The target is a cupin domain-containing protein from Streptomyces niveus, possibly a single domain of it.

Target sequence: MTDTLITGTGRFRITSLRSLHDEFEGLRKGTEGIGHHPGIAVYPVLWSSPRDGSPATPKEAFVHFAAGSRYPVLDRHDHSGEILIVVDGELDDGVRIHRPGTLIYSPRGSSHRPGSRQGCLVYIFFPDL

Starting nanobody binder, numbered sequentially along the chain: QVQLQESGGGLVQAGGSLRLSCAASGSTEDILVEGWYRQAPGKQRELVAHSFSNGGTNYADSVKGRFTISRDNAKNTVYLQMNSLKPEDTAVYYCNAYAISGSNRLYRYWGQGTQVTVSS

Predicted starting complex, target first:
């Protein structure tokens, strides 16, 4: 149950770090994460609705990184830019360590290999999906 | 791409049993999770059971002890054994799969749905 601007006038996605953390805690009580890679689990919140018959993919999700985890290959943003918020812990993108409250916009066509030494929770959103 | 084909739905008396099957084809090696959802008229689609590639399973509370998910990897087929059926189990049952493409993107696939009707 997510307050997301889907369509309609006057509605916004308004959130905070606390609200995102509470949303994740509620979500994981009723849902197991999808083990995307070792130590990395995806918790979809909203699925895309492609009109061309393509299969749906997460438009919004939480991603939980266990301590010591990292994407094993480049994560490419081929179809949409990515808005990422660090919710808890620290995200290591190979260049910088990002703390809770950091928003990272990764433009379409970019790639990264995110990980976390002590573990972290991030929220991701793909506006063009 | 993954294609899912369901079978085994039908009409059954309360207390009876049915077994649903879902055959997967295409890029089946990319599948991480397979399972079943159901949707009763006027209700949201809800999870029934998942089978994870690591062997784990997860069940909705309303079906625990009555339904069993299993798989035959040689046939790329997932089964839902439904015992002690109740009228509230009446719904369209959908097979689903979550798979990763070569671009590291998670995709969700659905079957066409099969009707299960439990009469009193």
């Amino acid at each position: 149950m997510t307050d997301t601007l889907i369509t309609g006038t006057g509605r916004f996605r308004i959130t905070s770090l606390r609200s995102l953390h509470d949303e994740f805690e509620g979500l994981r009580k009723g849902t197991e994460g999808i083990g995307h890679h070792p130590g990395i689990a995806v918790y979809p919140v909203l699925w895309s609705s492609p009109r061309d018959g393509s299969p749906a993919t997460p438009k919004e999700a939480f991603v939980h990184f266990a301590a010591g985890s990292r994407y094993p290959v480049l994560d490419r943003h081929d179809h949409s830019g990515e808005i990422l918020i660090v919710v808890d812990g620290e995200l290591d993108d190979g260049v910088r360590i990002h703390r809770p409250g950091t928003l990272i916009y990764s433009p379409r066509g970019s790639s990264h290999r995110p990980g976390s030494r002590q573990g972290c929770l991030v929220y991701i959103f793909f506006p063009d999906l | 791409q993954v294609q899912l084909q369901e079978s085994g739905g039908g009409l059954v008396q309360a207390g009876g049993s049915l077994r649903l099957s879902c055959a997967a084809s295409g890029s089946t090696e990319d599948i991480l999770v397979e399972g079943w959802y159901r949707q009763a008229p006027g209700k949201q689609r809800e999870l029934v059971a998942h089978s994870f590639s690591n062997g784990g399973t997860n069940y909705a509370d309303s079906v625990k002890g009555r339904f069993t998910i299993s798989r035959d990897n040689a046939k790329n087929t997932v089964y839902l054994q439904m015992n002690s059926l109740k009228p509230e189990d009446t719904a369209v049952y959908y097979c689903n799969a979550y798979a990763i493409s070569g671009s590291n993107r998670l995709y969700r696939y659905w079957g066409q749905g099969t009707q299960v009707t439990v009469s009193s």

All structures and binding outcomes here are predictions from modelled interfaces, not measurements.

Round 1 makes three substitutions in the binder's CDR3 loop: Gly102 to Arg, Arg108 to Leu and Tyr109 to Arg. Gly102 grazes target Arg76, Arg108 rests on target Trp47 and forms a backbone hydrogen bond with Ala56, and Tyr109 lies against target Pro55. For this variant, binding probably deteriorates sharply. No reliable complex emerges, and no single substitution can be blamed.

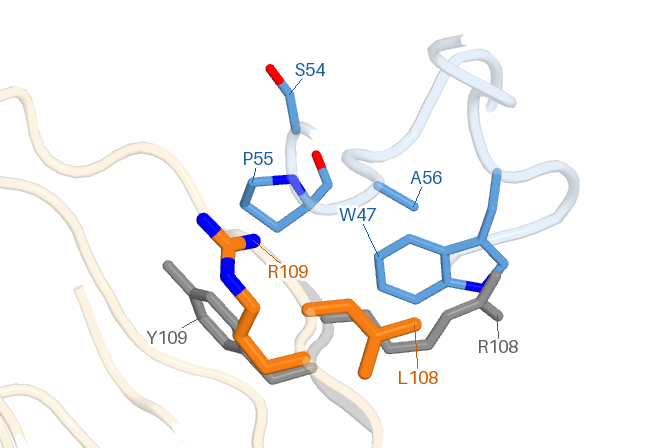
Arg108 to Leu and Tyr109 to Arg, overlaid on the earlier pose near target Trp47, Pro55 and Ala56, with old side chains gray, new ones orange and target residues blue. The close-ups each come from a single predicted structure, whose polar contacts are dashed; a bond that most other predictions lack is treated as absent in the text.

Round 2 changes Ser103, which brushes target Arg76 and Asp78, to Asp, and Arg108, on target Trp47, to Ala. Following these substitutions, the target is expected to be bound worse than by the starting design. Asp103 brushes target Arg76 and His79, while Ala108 keeps both the Trp47 contact and the backbone bond. The contacts do not clearly explain the decline.

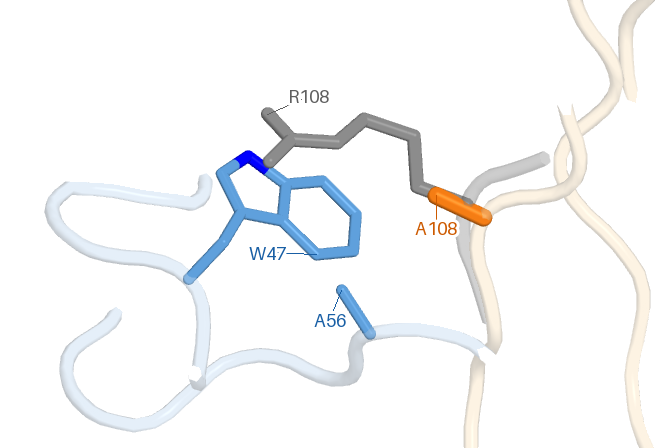
Arg108 to Ala beside target Trp47 and Ala56.

Round 3 changes Arg105, against target Thr57, to Leu, and Tyr107, against target Pro55 and Thr57, to Lys. The predicted effect on target engagement is a large reduction. The binder's placement becomes uncertain. Aromatic rings sit well against proline, so losing Tyr107 may contribute.

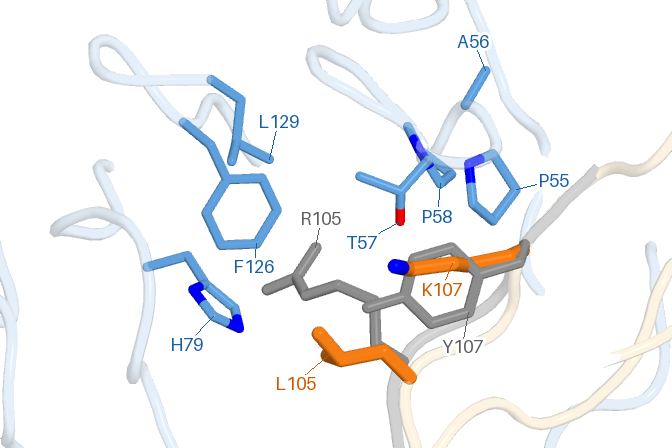
Arg105 to Leu and Tyr107 to Lys, overlaid on the earlier pose near target Pro55, Thr57 and His79.

Round 4 changes Leu32 in CDR1 to Pro, Ser103 to Ala and Arg108 to Ile. Leu32 skims target Ile34, Gly35 and His36, Ser103 is near target Arg76 and Asp78, and Arg108 meets target Trp47 and Ala56. Placed in the starting design, these shift predicted binding very unfavorably. No dependable pose results. Proline and branched isoleucine both restrict the backbone and might distort the loops.

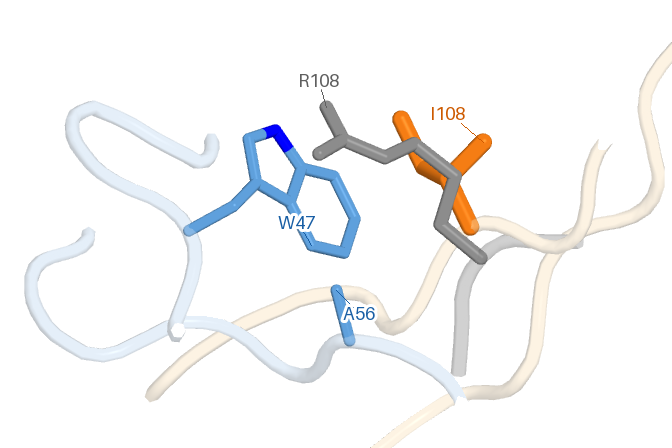
Arg108 to Ile, overlaid on the earlier pose beside target Trp47 and Ala56.

Round 5 changes Asn104, hydrogen-bonded to target His37, to Leu, and Arg108, on target Trp47, to Glu. Binding probably deteriorates greatly, and the complex cannot be modelled with confidence. Leucine cannot make the amide's hydrogen bond, and glutamate reverses the charge beside the tryptophan ring, so either could matter.

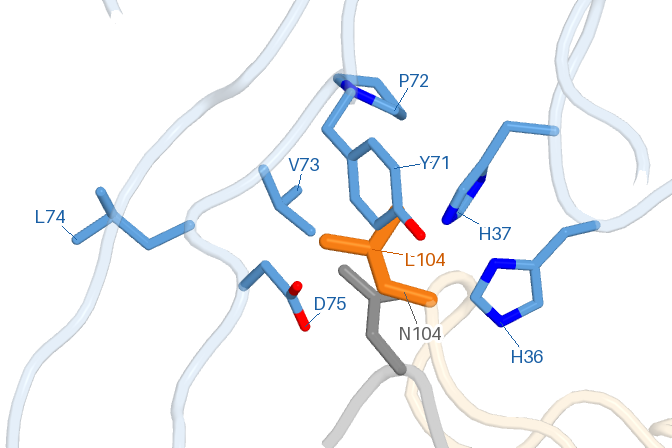
Asn104 to Leu, overlaid on the earlier pose near target His37, Tyr71 and Asp75.

Round 6 changes Asn104 to Gly and again Arg108 to Glu, at the same contacts with target His37 and Trp47. The target is expected to be bound far worse than by the starting design. The pose is again unresolved. Leucine's bulk cannot be the whole explanation, but the missing amide and Glu108 remain confounded.

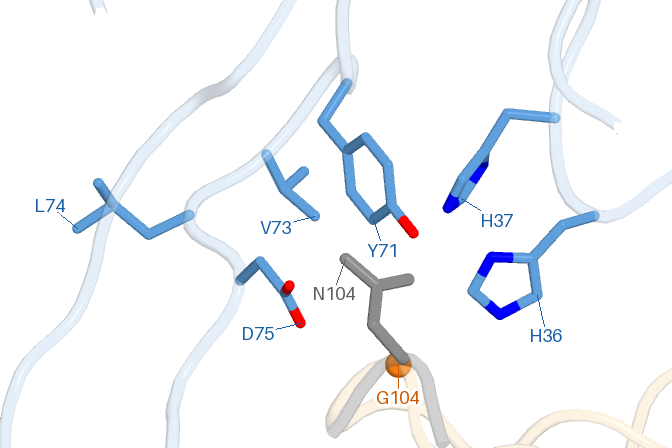
Asn104 to Gly, overlaid on the earlier pose near target His37, Tyr71 and Asp75.

Round 7 changes Arg105, against target Thr57, to Trp, and Tyr109, against target Pro55, to Ile. Predicted engagement is greatly reduced, with no trustworthy placement. The cause could be the added bulk at 105 or the lost ring at 109.

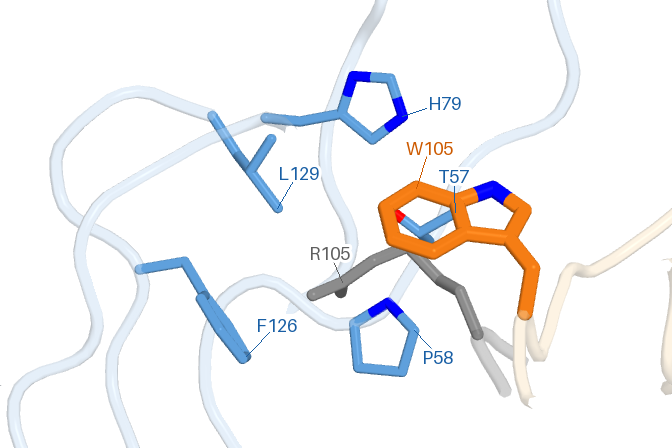
Arg105 to Trp near target Thr57, His79, Phe126 and Leu129.

Round 8 changes Leu106 to Gln, Tyr107 to Ala and Arg108 to Lys. Leu106 nestles among target Ile34, Val42 and Pro58, its backbone bonded to Thr57, and the other two cover target Pro55, Thr57 and Trp47. Together they shift modelled binding strongly for the worse. No convincing complex forms, plausibly because much of the nonpolar contact surface disappears at once.

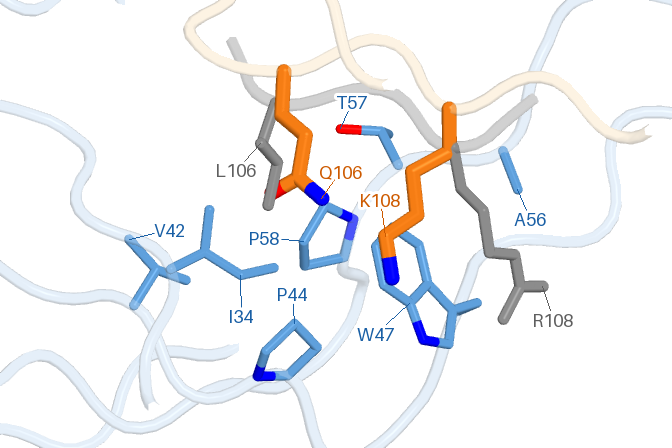
Leu106 to Gln and Arg108 to Lys, overlaid on the earlier pose near target Ile34, Val42 and Trp47.

Round 9 changes Asp30 in CDR1, which has no lasting target contact, to Glu, and Arg105, against target Thr57, to Trp. For this variant, binding probably improves, and it becomes the best design so far. Trp105 keeps Thr57, adds target His77, His79, Phe126 and Leu129, and hydrogen-bonds to Asp78 and the Arg76 backbone. Binder Asn104 also reaches target Tyr71, and binder Tyr107 bonds to target His79. Glu30 makes no steady contact, so the broad indole is the likelier cause, which casts suspicion on Ile109 in round 7.

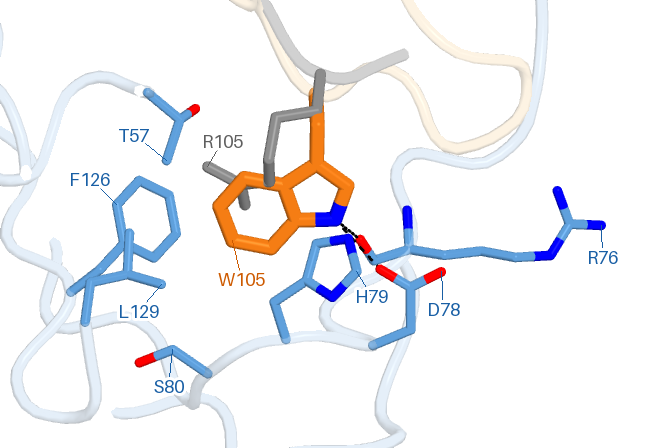
Arg105 to Trp among target Arg76, Asp78, His79, Phe126 and Leu129.

Round 10 changes Trp105, in that cluster of contacts, back to Arg, and Arg108, on target Trp47, to Gln. The target is expected to be bound far worse than by the best design so far. Arg105 touches only target Thr57 and His79. Binder Ser103 and Tyr107 lose hydrogen bonds to target Asp78 and His79, and binder Leu106 leaves target Val42. Gln108 keeps its predecessor's contacts, which points toward the lost indole without isolating it.

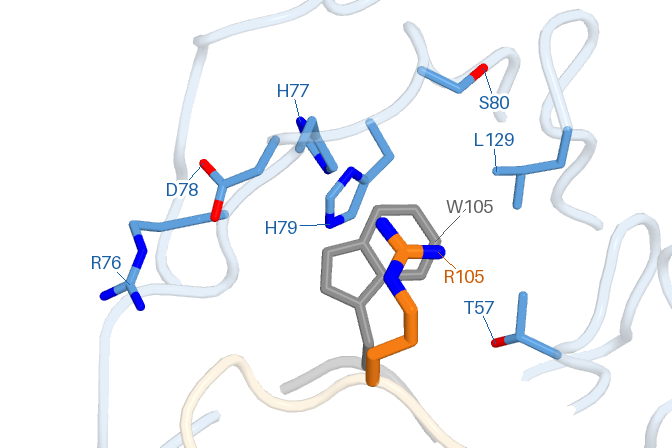
Trp105 to Arg near target Thr57, Arg76, His79 and Leu129.

Round 11 changes Val33 in CDR1, which grazes target Ile34, to Ile, and Tyr109, against target Pro55, to Gly. Predicted engagement falls steeply, and the binder finds no clear position. Removing the whole tyrosine side chain seems a likelier cause than adding one carbon at 33.

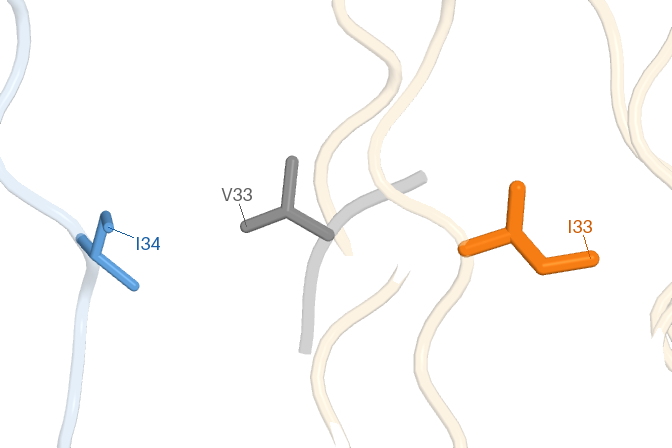
Val33 to Ile, overlaid on the earlier pose beside target Ile34.

Round 12 changes Gly102 to Arg, Leu106 to His and Tyr109 to Arg. Gly102 now has no regular partner, Leu106 sits among target Ile34, Val42 and Pro58, and Tyr109 covers target Pro55. Placed in the best design so far, these shift predicted binding very unfavorably. The pose is unreliable, perhaps because two nonpolar contacts receive more polar side chains.

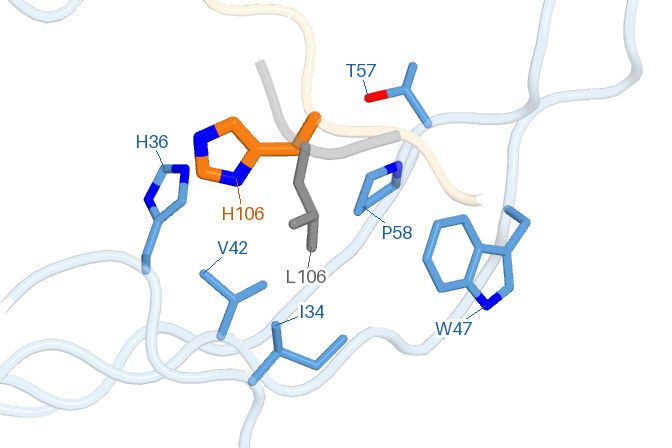
Leu106 to His, overlaid on the earlier pose near target Ile34, Val42 and Pro58.

Round 13 changes Arg108, on target Trp47, to Leu, and Tyr109, on target Pro55, to Arg. Binding probably deteriorates sharply, with no credible complex. This pair from round 1 thus appears damaging even without Arg102.

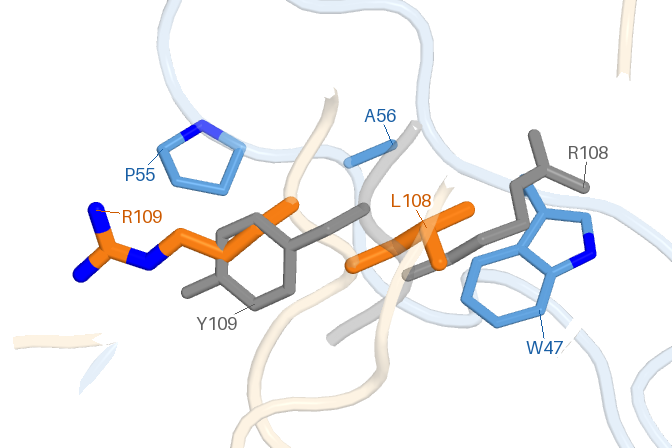
Arg108 to Leu and Tyr109 to Arg near target Trp47, Pro55 and Ala56.

Round 14 changes Leu32, which skims target Ile34, Gly35 and His36, to Ile, and Leu106, among target Ile34, Val42 and Pro58, to Gln. The target is expected to be bound far worse than by the best design so far. The placement is uncertain. Ile32 is conservative, so the polar amide in a hydrophobic patch is the stronger suspect.

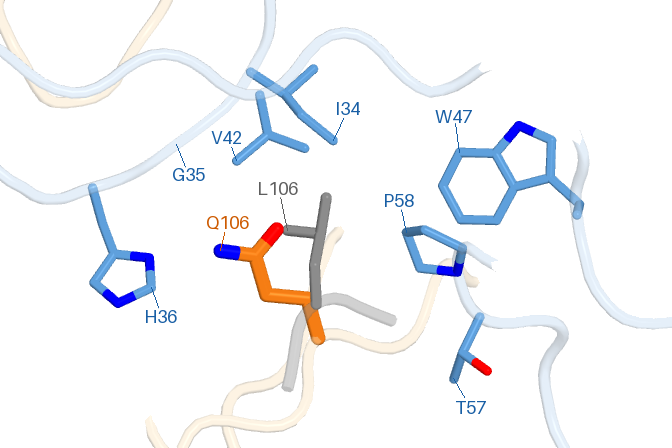
Leu106 to Gln near target Ile34, Val42 and Pro58.

Round 15 changes Asn54 to Ser and Asn58 to Ile in CDR2, and Tyr98 to Glu in CDR3. Asn54 has no stable contact, Asn58 brushes target Glu32, and Tyr98 lies against target Ile34 and Trp47. Predicted engagement improves, and all three are carried forward. Ser54 hydrogen-bonds to target Glu32, Ile58 meets target Thr31, and Glu98 retains only Trp47. Binder Leu32 and Val33 close onto target Ile34, and Leu106 reaches Trp47, although binder residues 103 to 105 each lose a contact. The new CDR2 contacts and extra room near Ile34 may both help.

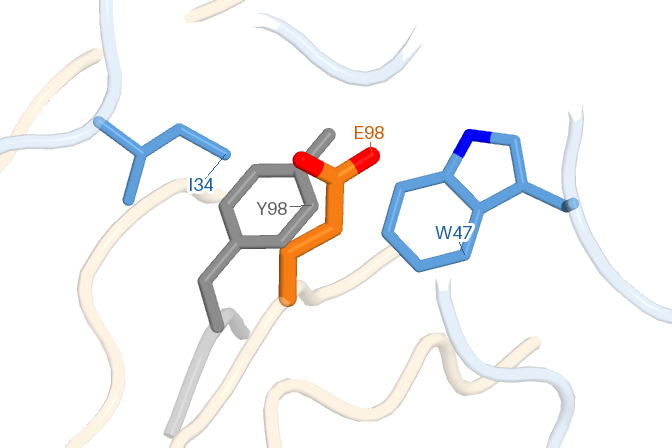
Tyr98 to Glu beside target Ile34 and Trp47.

Round 16 changes Ile58, against target Thr31, back to Asn, and Glu98, against target Trp47, to Trp. The pair shifts modelled binding strongly for the worse. The binder moves, with Asn58 bonding to the backbone of target Gly30 and Trp98 touching target Ile34 and Trp47. The large ring may displace the binder, though losing Ile58 could also count.

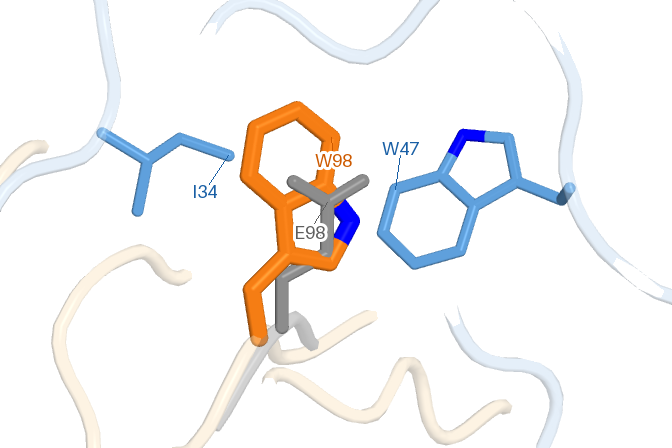
Glu98 to Trp beside target Ile34 and Trp47.

Round 17 changes Ile100, against target His36, to Thr, and Ser103, now without a steady partner, to Asp. Binding probably improves, and both are kept. Thr100 stays against His36 and adds a hydrogen bond to it, while Asp103 only grazes target His79. Binder Asn104 gains target Tyr71 and Val73, and binder Leu106 gains His36 but loses Trp47 and its backbone bond to Thr57. A hydroxyl suited to the polar histidine ring is a plausible, though not isolated, cause.

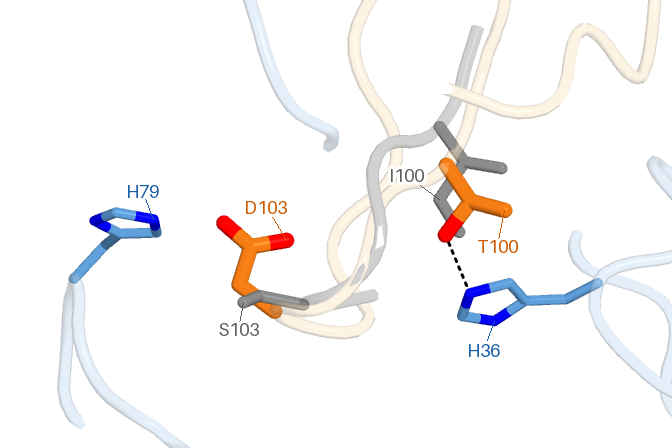
Ile100 to Thr and Ser103 to Asp near target His36 and His79.

Round 18 changes Glu98, now touching target Ile34 and Trp47, and Tyr109, on target Pro55, both to Gly. The target is expected to be bound far worse than by the best design so far. No firm pose remains, possibly because two glycines strip away contacts and loosen both ends of CDR3.

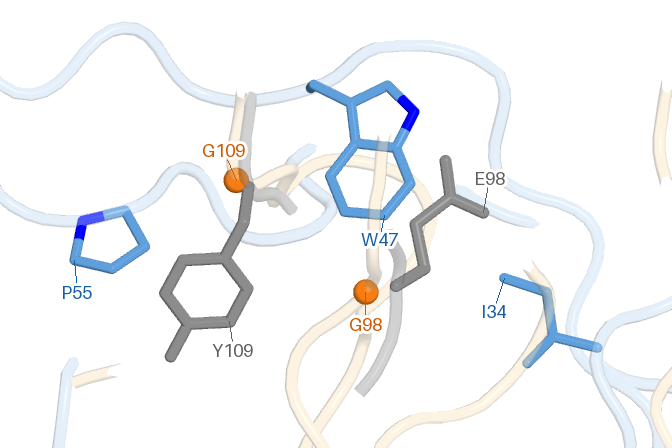
Glu98 to Gly and Tyr109 to Gly, overlaid on the earlier pose near target Ile34, Trp47 and Pro55.

The best design overall comes from round 17 and carries Glu30, Ser54, Ile58, Glu98, Thr100, Asp103 and Trp105. Its interface is modelled with confidence, and it is predicted to bind far better than the starting design.

Final sequence: QVQLQESGGGLVQAGGSLRLSCAASGSTEEILVEGWYRQAPGKQRELVAHSFSSGGTIYADSVKGRFTISRDNAKNTVYLQMNSLKPEDTAVYYCNAEATSGDNWLYRYWGQGTQVTVSS

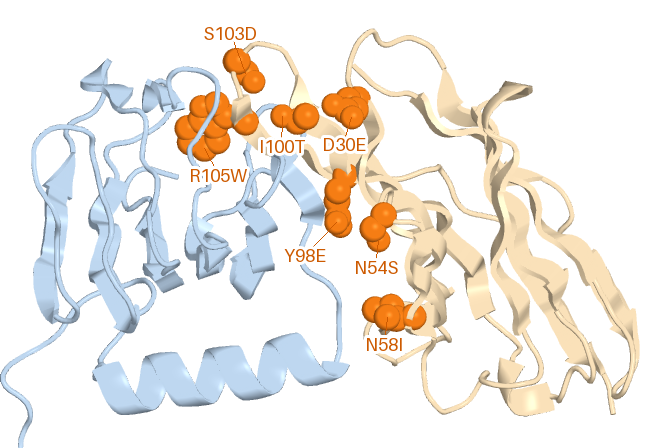
The final complex, with the target pale blue, the binder pale orange and side chains that differ from the start as orange spheres.

The predictions favor an interface carried by CDR3. At binder position 104, asparagine hydrogen-bonds to target His37 and Asp75. At 105, a large aromatic spans target Thr57, His79, Phe126 and Leu129, and at 106, leucine fills the hydrophobic patch of target Ile34, Val42 and Pro58. Tyrosines at 107 and 109 cover target Pro55, while Arg108 rests on target Trp47 and pairs with the Ala56 backbone. Supporting these are small hydroxyl side chains at 100 and 54, for target His36 and Glu32, and a nonpolar one at 58, for target Thr31.

The predictions argue against polar residues at 106, tryptophan at 98, and replacing Asn104, Tyr107, Arg108 or Tyr109. Every substitution was tested alongside others, so these preferences remain inferences.